# Nanobody substitutions against a DUF4286 family protein

The target was a DUF4286 family protein from Pirellulaceae.

Target sequence: MAIYRIDVRTDDAEAFSLWLRDNVPTTALVRSVGYGVRDGWHFKNVFSDRQVAQDFHRHWFPDAESHDIEAFGDSKP

Starting nanobody, numbered sequentially along the chain: QVQLQESGGGLVQAGGSLRLSCAVSGSIFSIYAVDWYRQAPGKQRELVASLISKYPPEYADSVKGRFTITRDNAKNTVYLQMNSLKPEDTAVYYCHALILESGPGPELVNYWGQGTQVTVSS

Predicted starting complex, target first:
């Protein structure tokens, strides 16, 4: 199974949880774990669907140069 | 280790009531969010009710006015009161929770329960 990893920092874990509930199909979110940091949370998110991961990245990083997310462990040698 | 266990499912006649429980066990600081989902055979899992700690409860349109989500923080348990049950409410019901685990580096982790069957006969 190909997986896609995207990390997000947030100071509002409840709002992040709400966004995931409303925007990420339950079948596409493998794991989401938040680690406490100085002023909030560092969430490590794992998706099983490339399009879902790309849409997530587009929302949380709208100014990124690219929203192409390579699969973890399936990238070229 | 944190676990979620649903209970309270069963067979009930249309018009009846059930109360589902989602008991959270393990070393936890708090429950940040709980959702109830249901899945009927051959259908996609659907959100039924949601309680995220700082927001009001939310419900699917199909259950509004019939279902109520509540929590008992002393027991680390969340409930779904289901009234006026209909045959179309027949499904496996799952709780899903965002838990603040206790420990030296506390973490927010999402968990799923194993599910409890609700069958509503006509």
């Amino acid at each position: 199974m190909a997986i896609y990893r995207i990390d997000v920092r947030t100071d509002d874990a409840e709002a992040f949880s709400l966004w995931l509930r409303d925007n990420v199909p339950t079948t596409a979110l493998v794991r989401s774990v938040g680690y406490g940091v100085r002023d909030g949370w560092h969430f490590k998110n794992v998706f099983s669907d490339r399009q879902v991961a790309q849409d997530f990245h587009r929302h949380w990083f709208p100014d990124a140069e690219s929203h192409d997310i390579e699969a973890f462990g399936d990238s070229k040698p | 280790q944190v676990q979620l266990q649903e209970s309270g499912g069963g067979l009930v006649q249309a018009g009846g009531s059930l109360r589902l429980s989602c008991a959270v066990s393990g070393s936890i600081f708090s429950i940040y969010a709980v959702d109830w989902y249901r899945q009927a055979p051959g259908k996609q899992r659907e959100l039924v009710a949601s309680l995220i700690s700082k927001y009001p409860p939310e419900y699917a349109d199909s259950v509004k006015g019939r279902f109520t989500i509540t929590r008992d923080n002393a027991k680390n348990t969340v409930y779904l009161q289901m009234n006026s049950l209909k045959p179309e409410d027949t499904a496996v019901y799952y709780c899903h929770a965002l838990i603040l685990e206790s420990g030296p580096g506390p973490e927010l982790v999402n968990y799923w329960g194993q599910g409890t069957q609700v069958t509503v006969s006509s």

All structures and binding effects described here were computed, and none was measured.

## N110W

N110W, in the binder's CDR3, weakened predicted binding. The asparagine had formed a hydrogen bond to the backbone of the target's S32, whereas the tryptophan only grazed target residues S17, L20 and S32. A defined polar contact had apparently been exchanged for a large ring that found little to rest against. The starting nanobody remained the parent sequence.

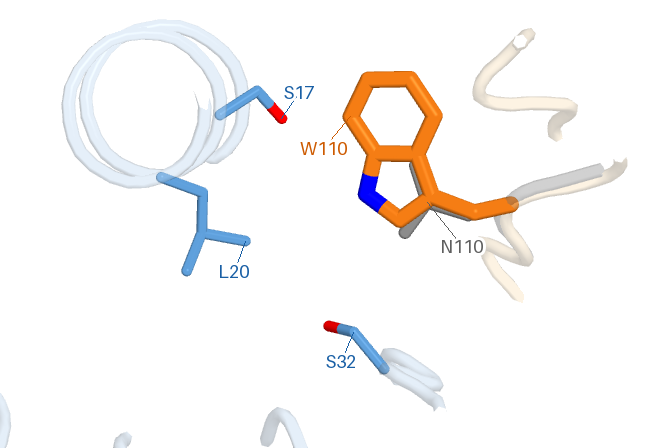
N110W beside target residues S17, L20 and S32, with the old side chain in gray, the new one in orange and the target's residues in blue. Throughout, dashed lines are the polar contacts of just the one model drawn; the discussion ignores those that don't recur across predictions.

## G105E

With G105E, also in CDR3, predicted binding was stronger. Neither the glycine nor the glutamate made a lasting contact with the target, so the contacts did not explain the gain. Glutamate adds charge and permits fewer backbone conformations than glycine, and either might have mattered. G105E entered the parent sequence.

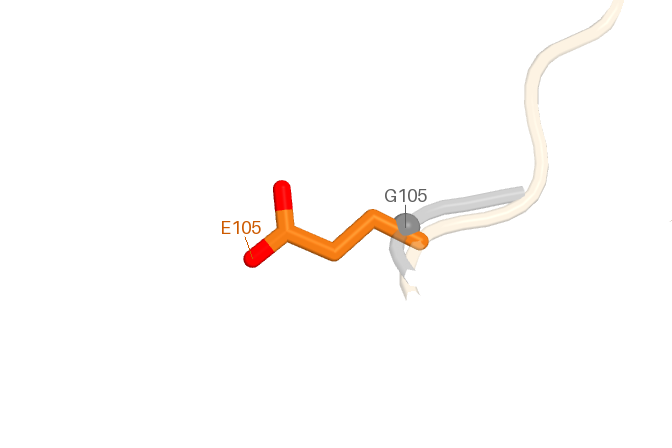
G105E, with no target residue near enough to be drawn.

## I52R/P57A

The CDR2 pair I52R/P57A made predicted binding much weaker and was discarded. Like the isoleucine, R52 lay against the target's helical residues E14 and L18, but it also brought a positive charge close to the target's R21. Binder position 57 had no persistent contact before or after. Hydrogen bonds appeared to target E14 and T26, while packing against target A13, R21 and W41 was lost. Charge repulsion was a plausible cause, though removing the proline could also have contributed.

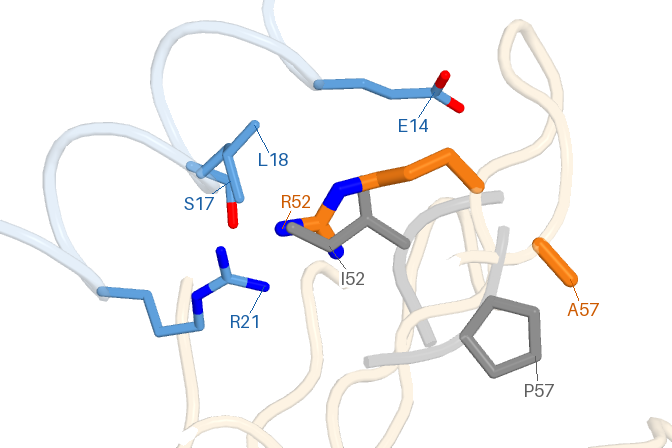
I52R/P57A with target residues E14, S17, L18 and R21.

## V109E

Predicted binding was essentially unchanged by V109E in CDR3. The valine had only brushed the target's S32 and V33; the glutamate packed against V33 and formed a salt bridge with the target's R31. Meanwhile, the binder's neighboring N110 lost its hydrogen bond to the backbone of target S32. Gain and loss may have cancelled, and the parent sequence kept valine.

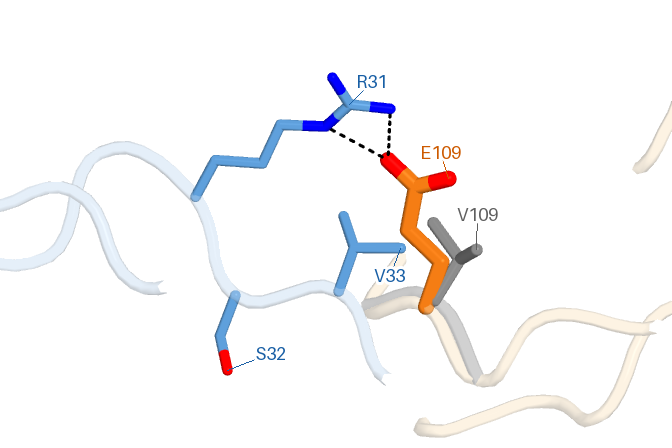
V109E with target residues R31, S32 and V33.

## I52T/N110W

Together, I52T in CDR2 and N110W in CDR3 strengthened predicted binding. The smaller T52 kept contact with the target's L18 but gave up packing on E14, which gained a hydrogen bond from the backbone of binder S53. In place of the asparagine's bond to target S32, W110 now lay against S17, L18 and R21 of the target helix and hydrogen-bonded to the S17 backbone.

The same tryptophan had been unfavorable in the starting nanobody. Threonine may have allowed it to settle against the helix, but I52T was never tested alone and G105E was now present too. Both substitutions were carried forward.

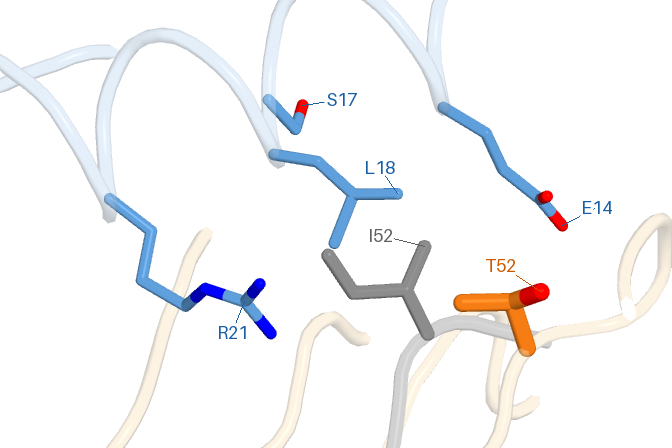
I52T with target residues E14, S17, L18 and R21.

## V109I

The CDR3 substitution V109I left predicted binding about the same. Isoleucine rested on the target's V33 just as valine had, and its extra carbon reached no new partner. It was not retained.

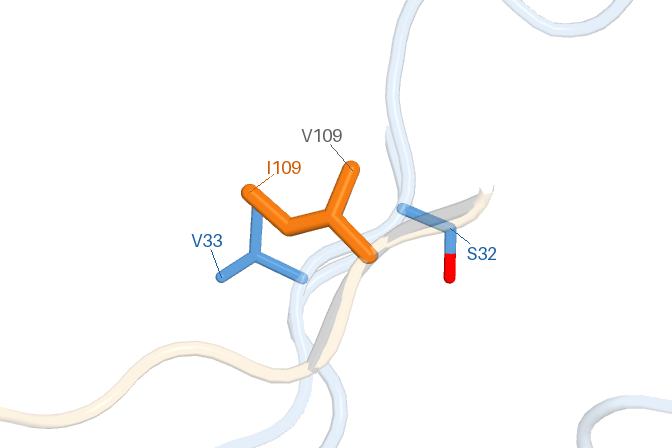
V109I with target residues S32 and V33.

## L98K

Predicted binding became far weaker with L98K in CDR3. Leucine had packed against the target's S17. Lysine kept that contact, reached target F43 and formed hydrogen bonds to S17 and the A13 backbone, while binder T52 gained one to target E14. These additions probably failed to repay the cost of removing water from a charged group at a site suited to a nonpolar side chain. The parent sequence kept leucine.

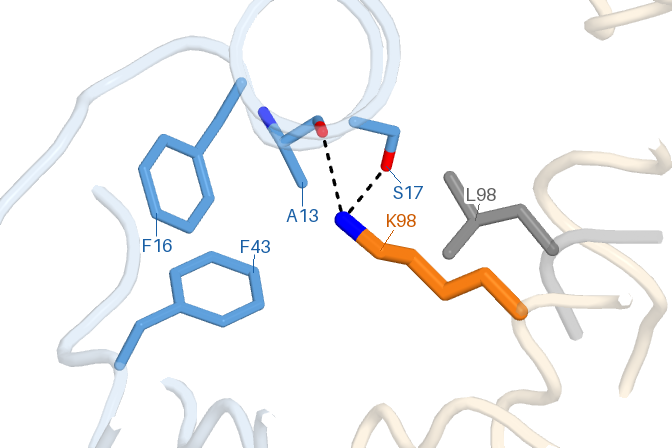
L98K with target residues A13, F16, S17 and F43.

## L108R

L108R, in CDR3, gave much weaker predicted binding and was dropped. L108 had joined the target's G34 through a backbone-to-backbone hydrogen bond and packed against G34, W41 and F43. With arginine, the nanobody adopted a different pose, in which R108 bonded to the backbone of target G36 and R38. The aromatic patch presumably could not accommodate a long, charged side chain in the original arrangement.

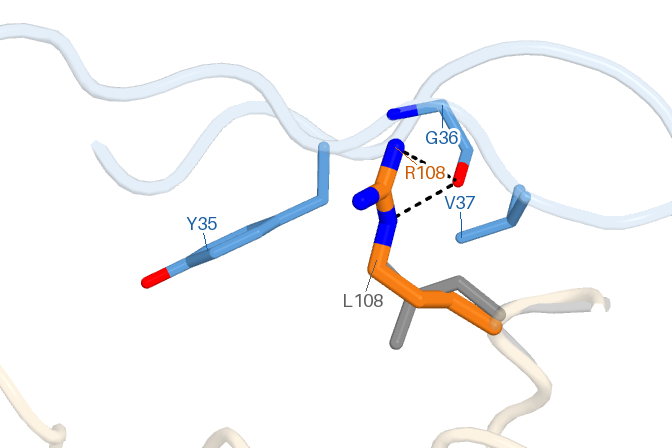
L108R with target residues Y35, G36 and V37, the old binder laid onto the new pose.

## D35G/K54M

Combining D35G in CDR1 with K54M in CDR2 weakened predicted binding sharply. The binder's D35 had packed against the target's R21 and formed a salt bridge with it; glycine did neither. Methionine preserved the lysine's packing on target E14 but could not replace its salt bridge with target D12. A new hydrogen bond from binder T52 to E14 evidently did not compensate. The lost charge pairs were the likely cause, although their shares could not be separated. Neither substitution was kept.

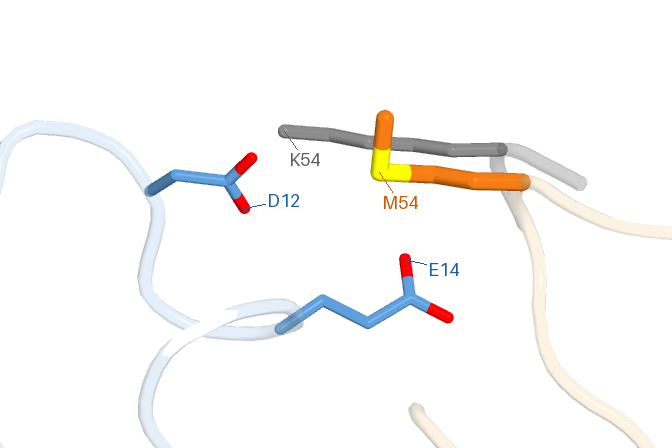
K54M with target residues D12 and E14.

## S53G/L100Q

S53G in CDR2 and L100Q in CDR3 jointly gave weaker predicted binding and were set aside. Serine had hydrogen-bonded to the target's E14 through both side chain and backbone, whereas glycine hardly reached it. Glutamine still lay against target W41, but offered the ring a more polar partner than leucine. Binder P106 gained contacts with target G36 and W41, while binder K54 and E107 lost packing on target E14 and V33, respectively. Either substitution could have been responsible.

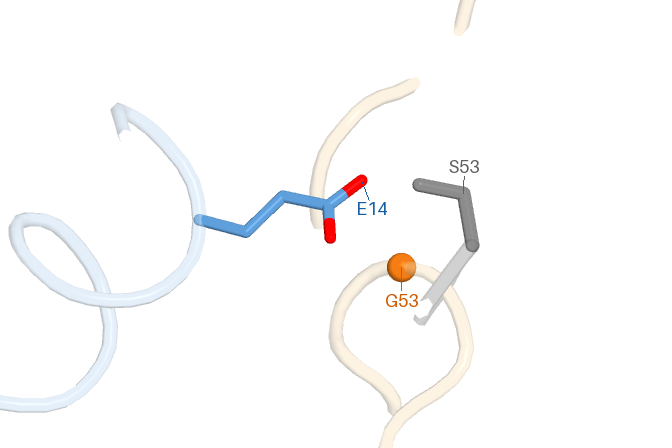
S53G with target residue E14.

## D35H/Y55R

Predicted binding was weaker for D35H/Y55R, in CDR1 and CDR2, and the pair was not adopted. Histidine stayed against the target's R21 but lacked the aspartate's salt bridge. Where tyrosine had only skimmed target D12, R55 formed salt bridges with D12 and E14 and packed on A15. Binder T52 and W110 also gained contacts, but binder K54 lost its own bridge to D12. The arginine thus seemed partly to replace an existing interaction, while the charge pairing with R21 went unreplaced.

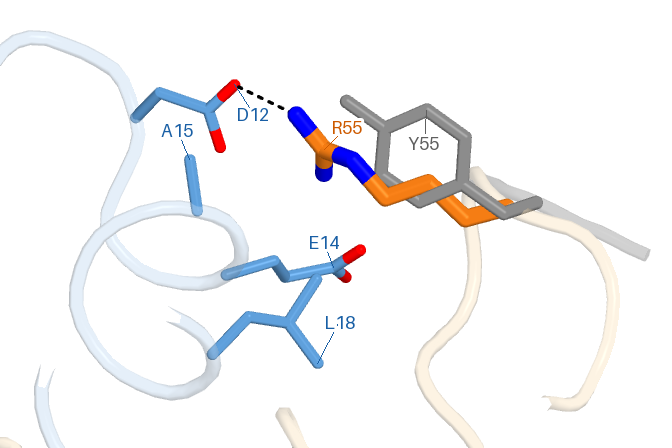
Y55R with target residues D12, E14, A15 and L18.

## Y32I

In CDR1, Y32I weakened predicted binding. The binder's tyrosine had rested against the target's W41, whereas isoleucine contacted target E14. Binder L100 also lost W41, and binder L108 exchanged target F43 for A13. The tyrosine may have helped organize the nonpolar cluster around W41, and it stayed in the parent sequence.

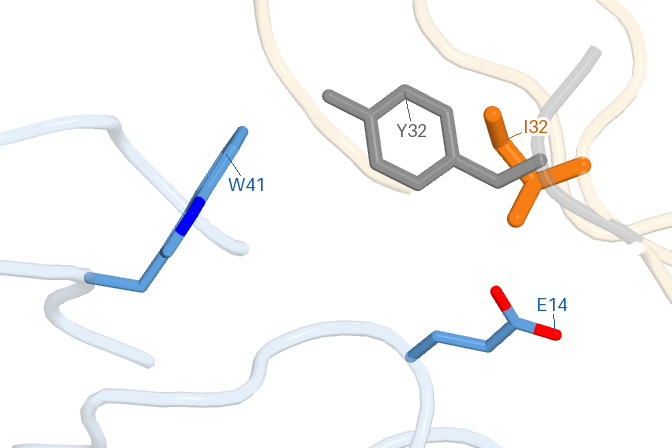
Y32I with target residues E14 and W41.

## E107L

The design carrying E107L in CDR3 had weaker predicted binding and was not pursued. Leucine reproduced the glutamate's packing on the target's V33 and Y35, but not its hydrogen bond to Y35. Binder L108 also lost contact with target F43. This stretch of target strand appeared to favor a side chain that could both pack and accept a hydrogen bond.

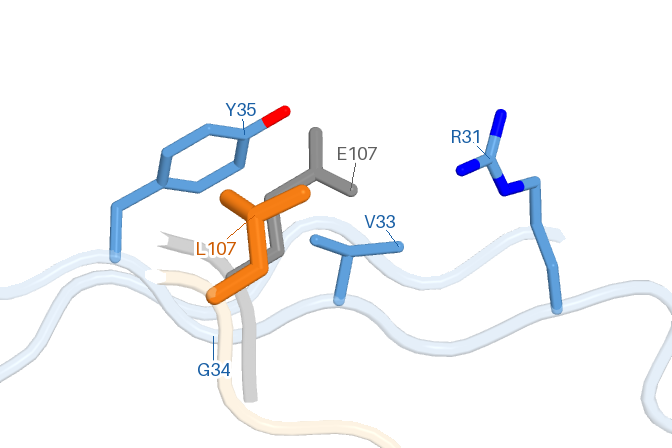
E107L with target residues R31, V33, G34 and Y35.

## V109E with T52 and W110 present

Introduced into the current parent sequence, V109E strengthened predicted binding. Valine had contacted only the target's V33; glutamate packed against V33 and R31 and again formed a salt bridge with R31. Binder L108 lost contact with target F43, so that loss was evidently tolerable. Earlier, the salt bridge had come at the expense of the binder's N110 hydrogen bond. With tryptophan at that position, there was no such bond to lose, which may explain the different outcome. V109E joined the parent sequence.

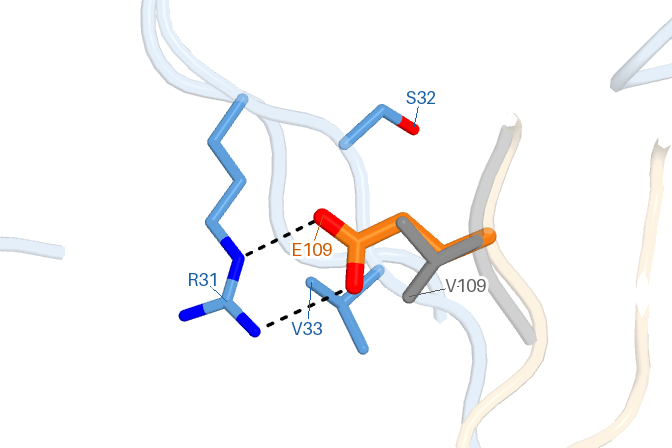
V109E with target residues R31, S32 and V33.

## S50R/E107G

Pairing S50R in CDR2 with E107G in CDR3 led to weaker predicted binding. Serine had hydrogen-bonded to the target's R21. Arginine instead packed on target L18 and formed a salt bridge with target D22, and binder D35 lost its hold on R21. Glycine gave up the glutamate's packing on target V33 and Y35, its hydrogen bond to Y35 and the salt bridge it had by now acquired with R31. Losses at both sites probably outweighed the new contacts, and the pair was discarded.

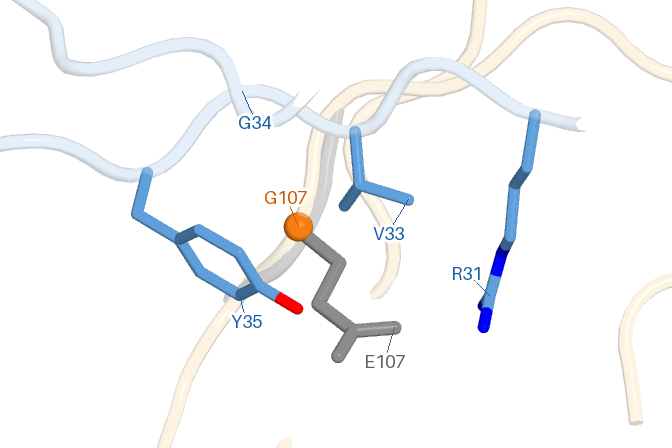
E107G with target residues R31, V33, G34 and Y35.

## A33P

A33P in CDR1 made no appreciable difference to predicted binding. The binder's alanine had scarcely touched the target's L18, while proline packed against both E14 and L18. The added contact brought no evident benefit, and alanine was retained.

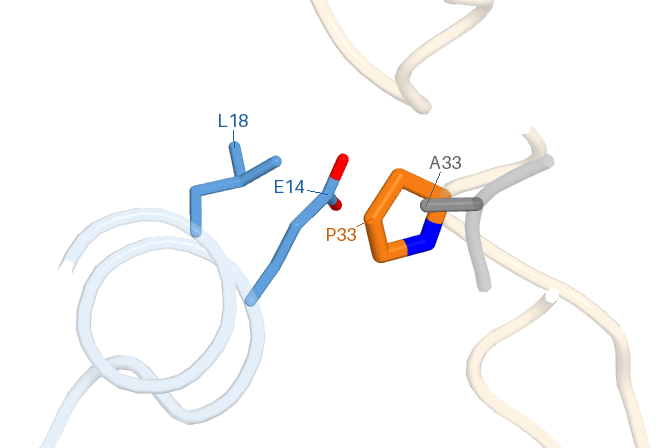
A33P with target residues E14 and L18.

## L100R

With L100R in CDR3, predicted binding was far weaker. Arginine still lay against the target's W41, but binder E105 lost the packing it had developed on target Y35, and binder E107 lost its hydrogen bond to that residue. The longer, charged side chain may have fitted poorly and disturbed the rest of the loop. It was not carried forward.

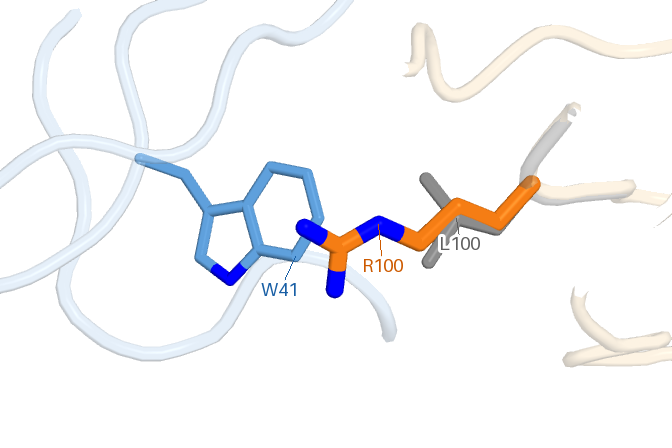
L100R with target residue W41.

## L100I

L100I, at the same CDR3 position, also made predicted binding much weaker. Isoleucine packed against the target's W41 as leucine had, so the contacts offered no explanation. Because the two residues differ in branching but hardly in size or polarity, the position may have depended on leucine's particular shape. Leucine stayed.

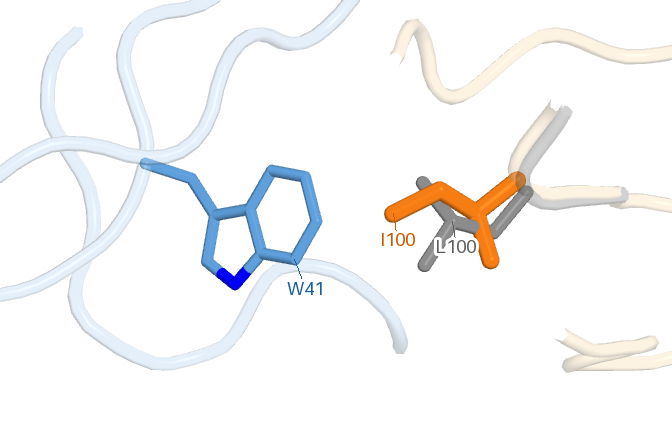
L100I with target residue W41.

## L98G

Predicted binding was greatly weakened by L98G in CDR3, which was not kept. Glycine lost the leucine's contact with the target's S17. Binder Y32 gained contacts with target A13 and E14, but binder H96, E105 and E107 lost interactions with target R21, Y35 and R31, respectively. Together with the lysine result, this suggested that L98 supplied nonpolar bulk that supported the surrounding loop.

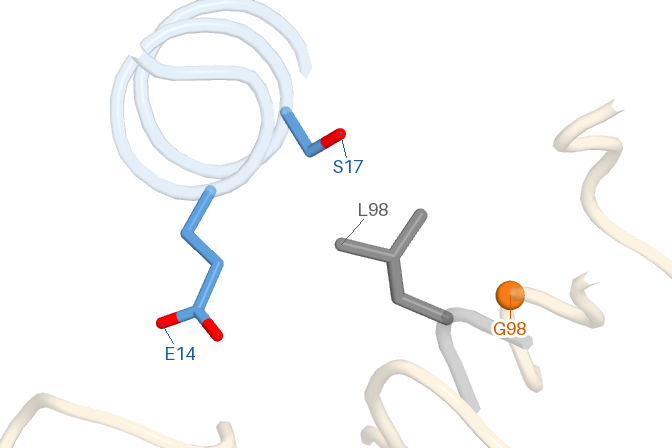
L98G with target residues E14 and S17.

## The resulting nanobody

The best design carried I52T/G105E/V109E/N110W. Its predicted binding was much stronger than that of the starting nanobody, and its interface was modelled with confidence.

Final sequence: QVQLQESGGGLVQAGGSLRLSCAVSGSIFSIYAVDWYRQAPGKQRELVASLTSKYPPEYADSVKGRFTITRDNAKNTVYLQMNSLKPEDTAVYYCHALILESGPEPELEWYWGQGTQVTVSS

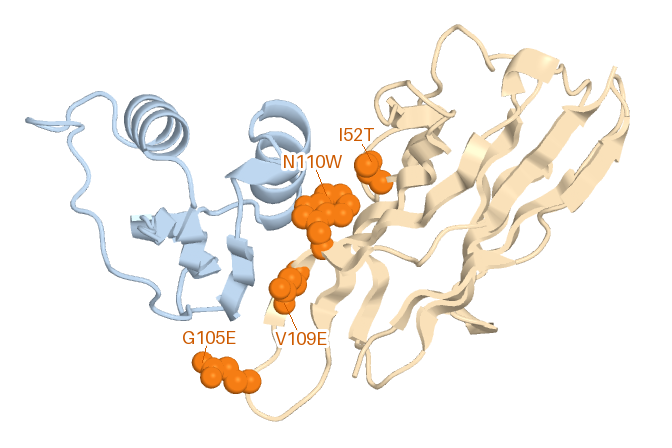
The whole final complex, with the target in pale blue, the binder in pale orange and the side chains that differ from the start as orange spheres.

## What the predictions favored for this target

Around the target helix, the predictions favored complementary charges and hydrogen bonds. Binder D35 and S50 engaged target R21, binder K54 paired with target D12 in the adjoining loop, and binder S53 bonded to target E14. These roles were inferred from contacts and paired substitutions. Tryptophan at binder position 110 covered target S17, L18 and R21, but was favorable only with T52 and E105 present.

Along the target strands, they favored glutamates at binder positions 107 and 109, which packed on V33 and paired with R31, with E107 also bonding to Y35. Glutamate was preferred to glycine at binder position 105 as well, for less certain reasons.

The nonpolar contacts appeared to require leucine at binder positions 98, against target S17, and 100 and 108, against target W41, with L108 also bonding to the G34 backbone. Tyrosine was preferred to isoleucine at binder position 32.

The predictions argued against positive charges at these leucines, against glycine at position 98 and even against isoleucine at position 100. Designs that put arginine at binder position 50 or 52, near target R21, or removed the binder's D35 also fared poorly, although each carried a second substitution. New contacts were a poor guide on their own, and were best weighed against what neighboring residues lost.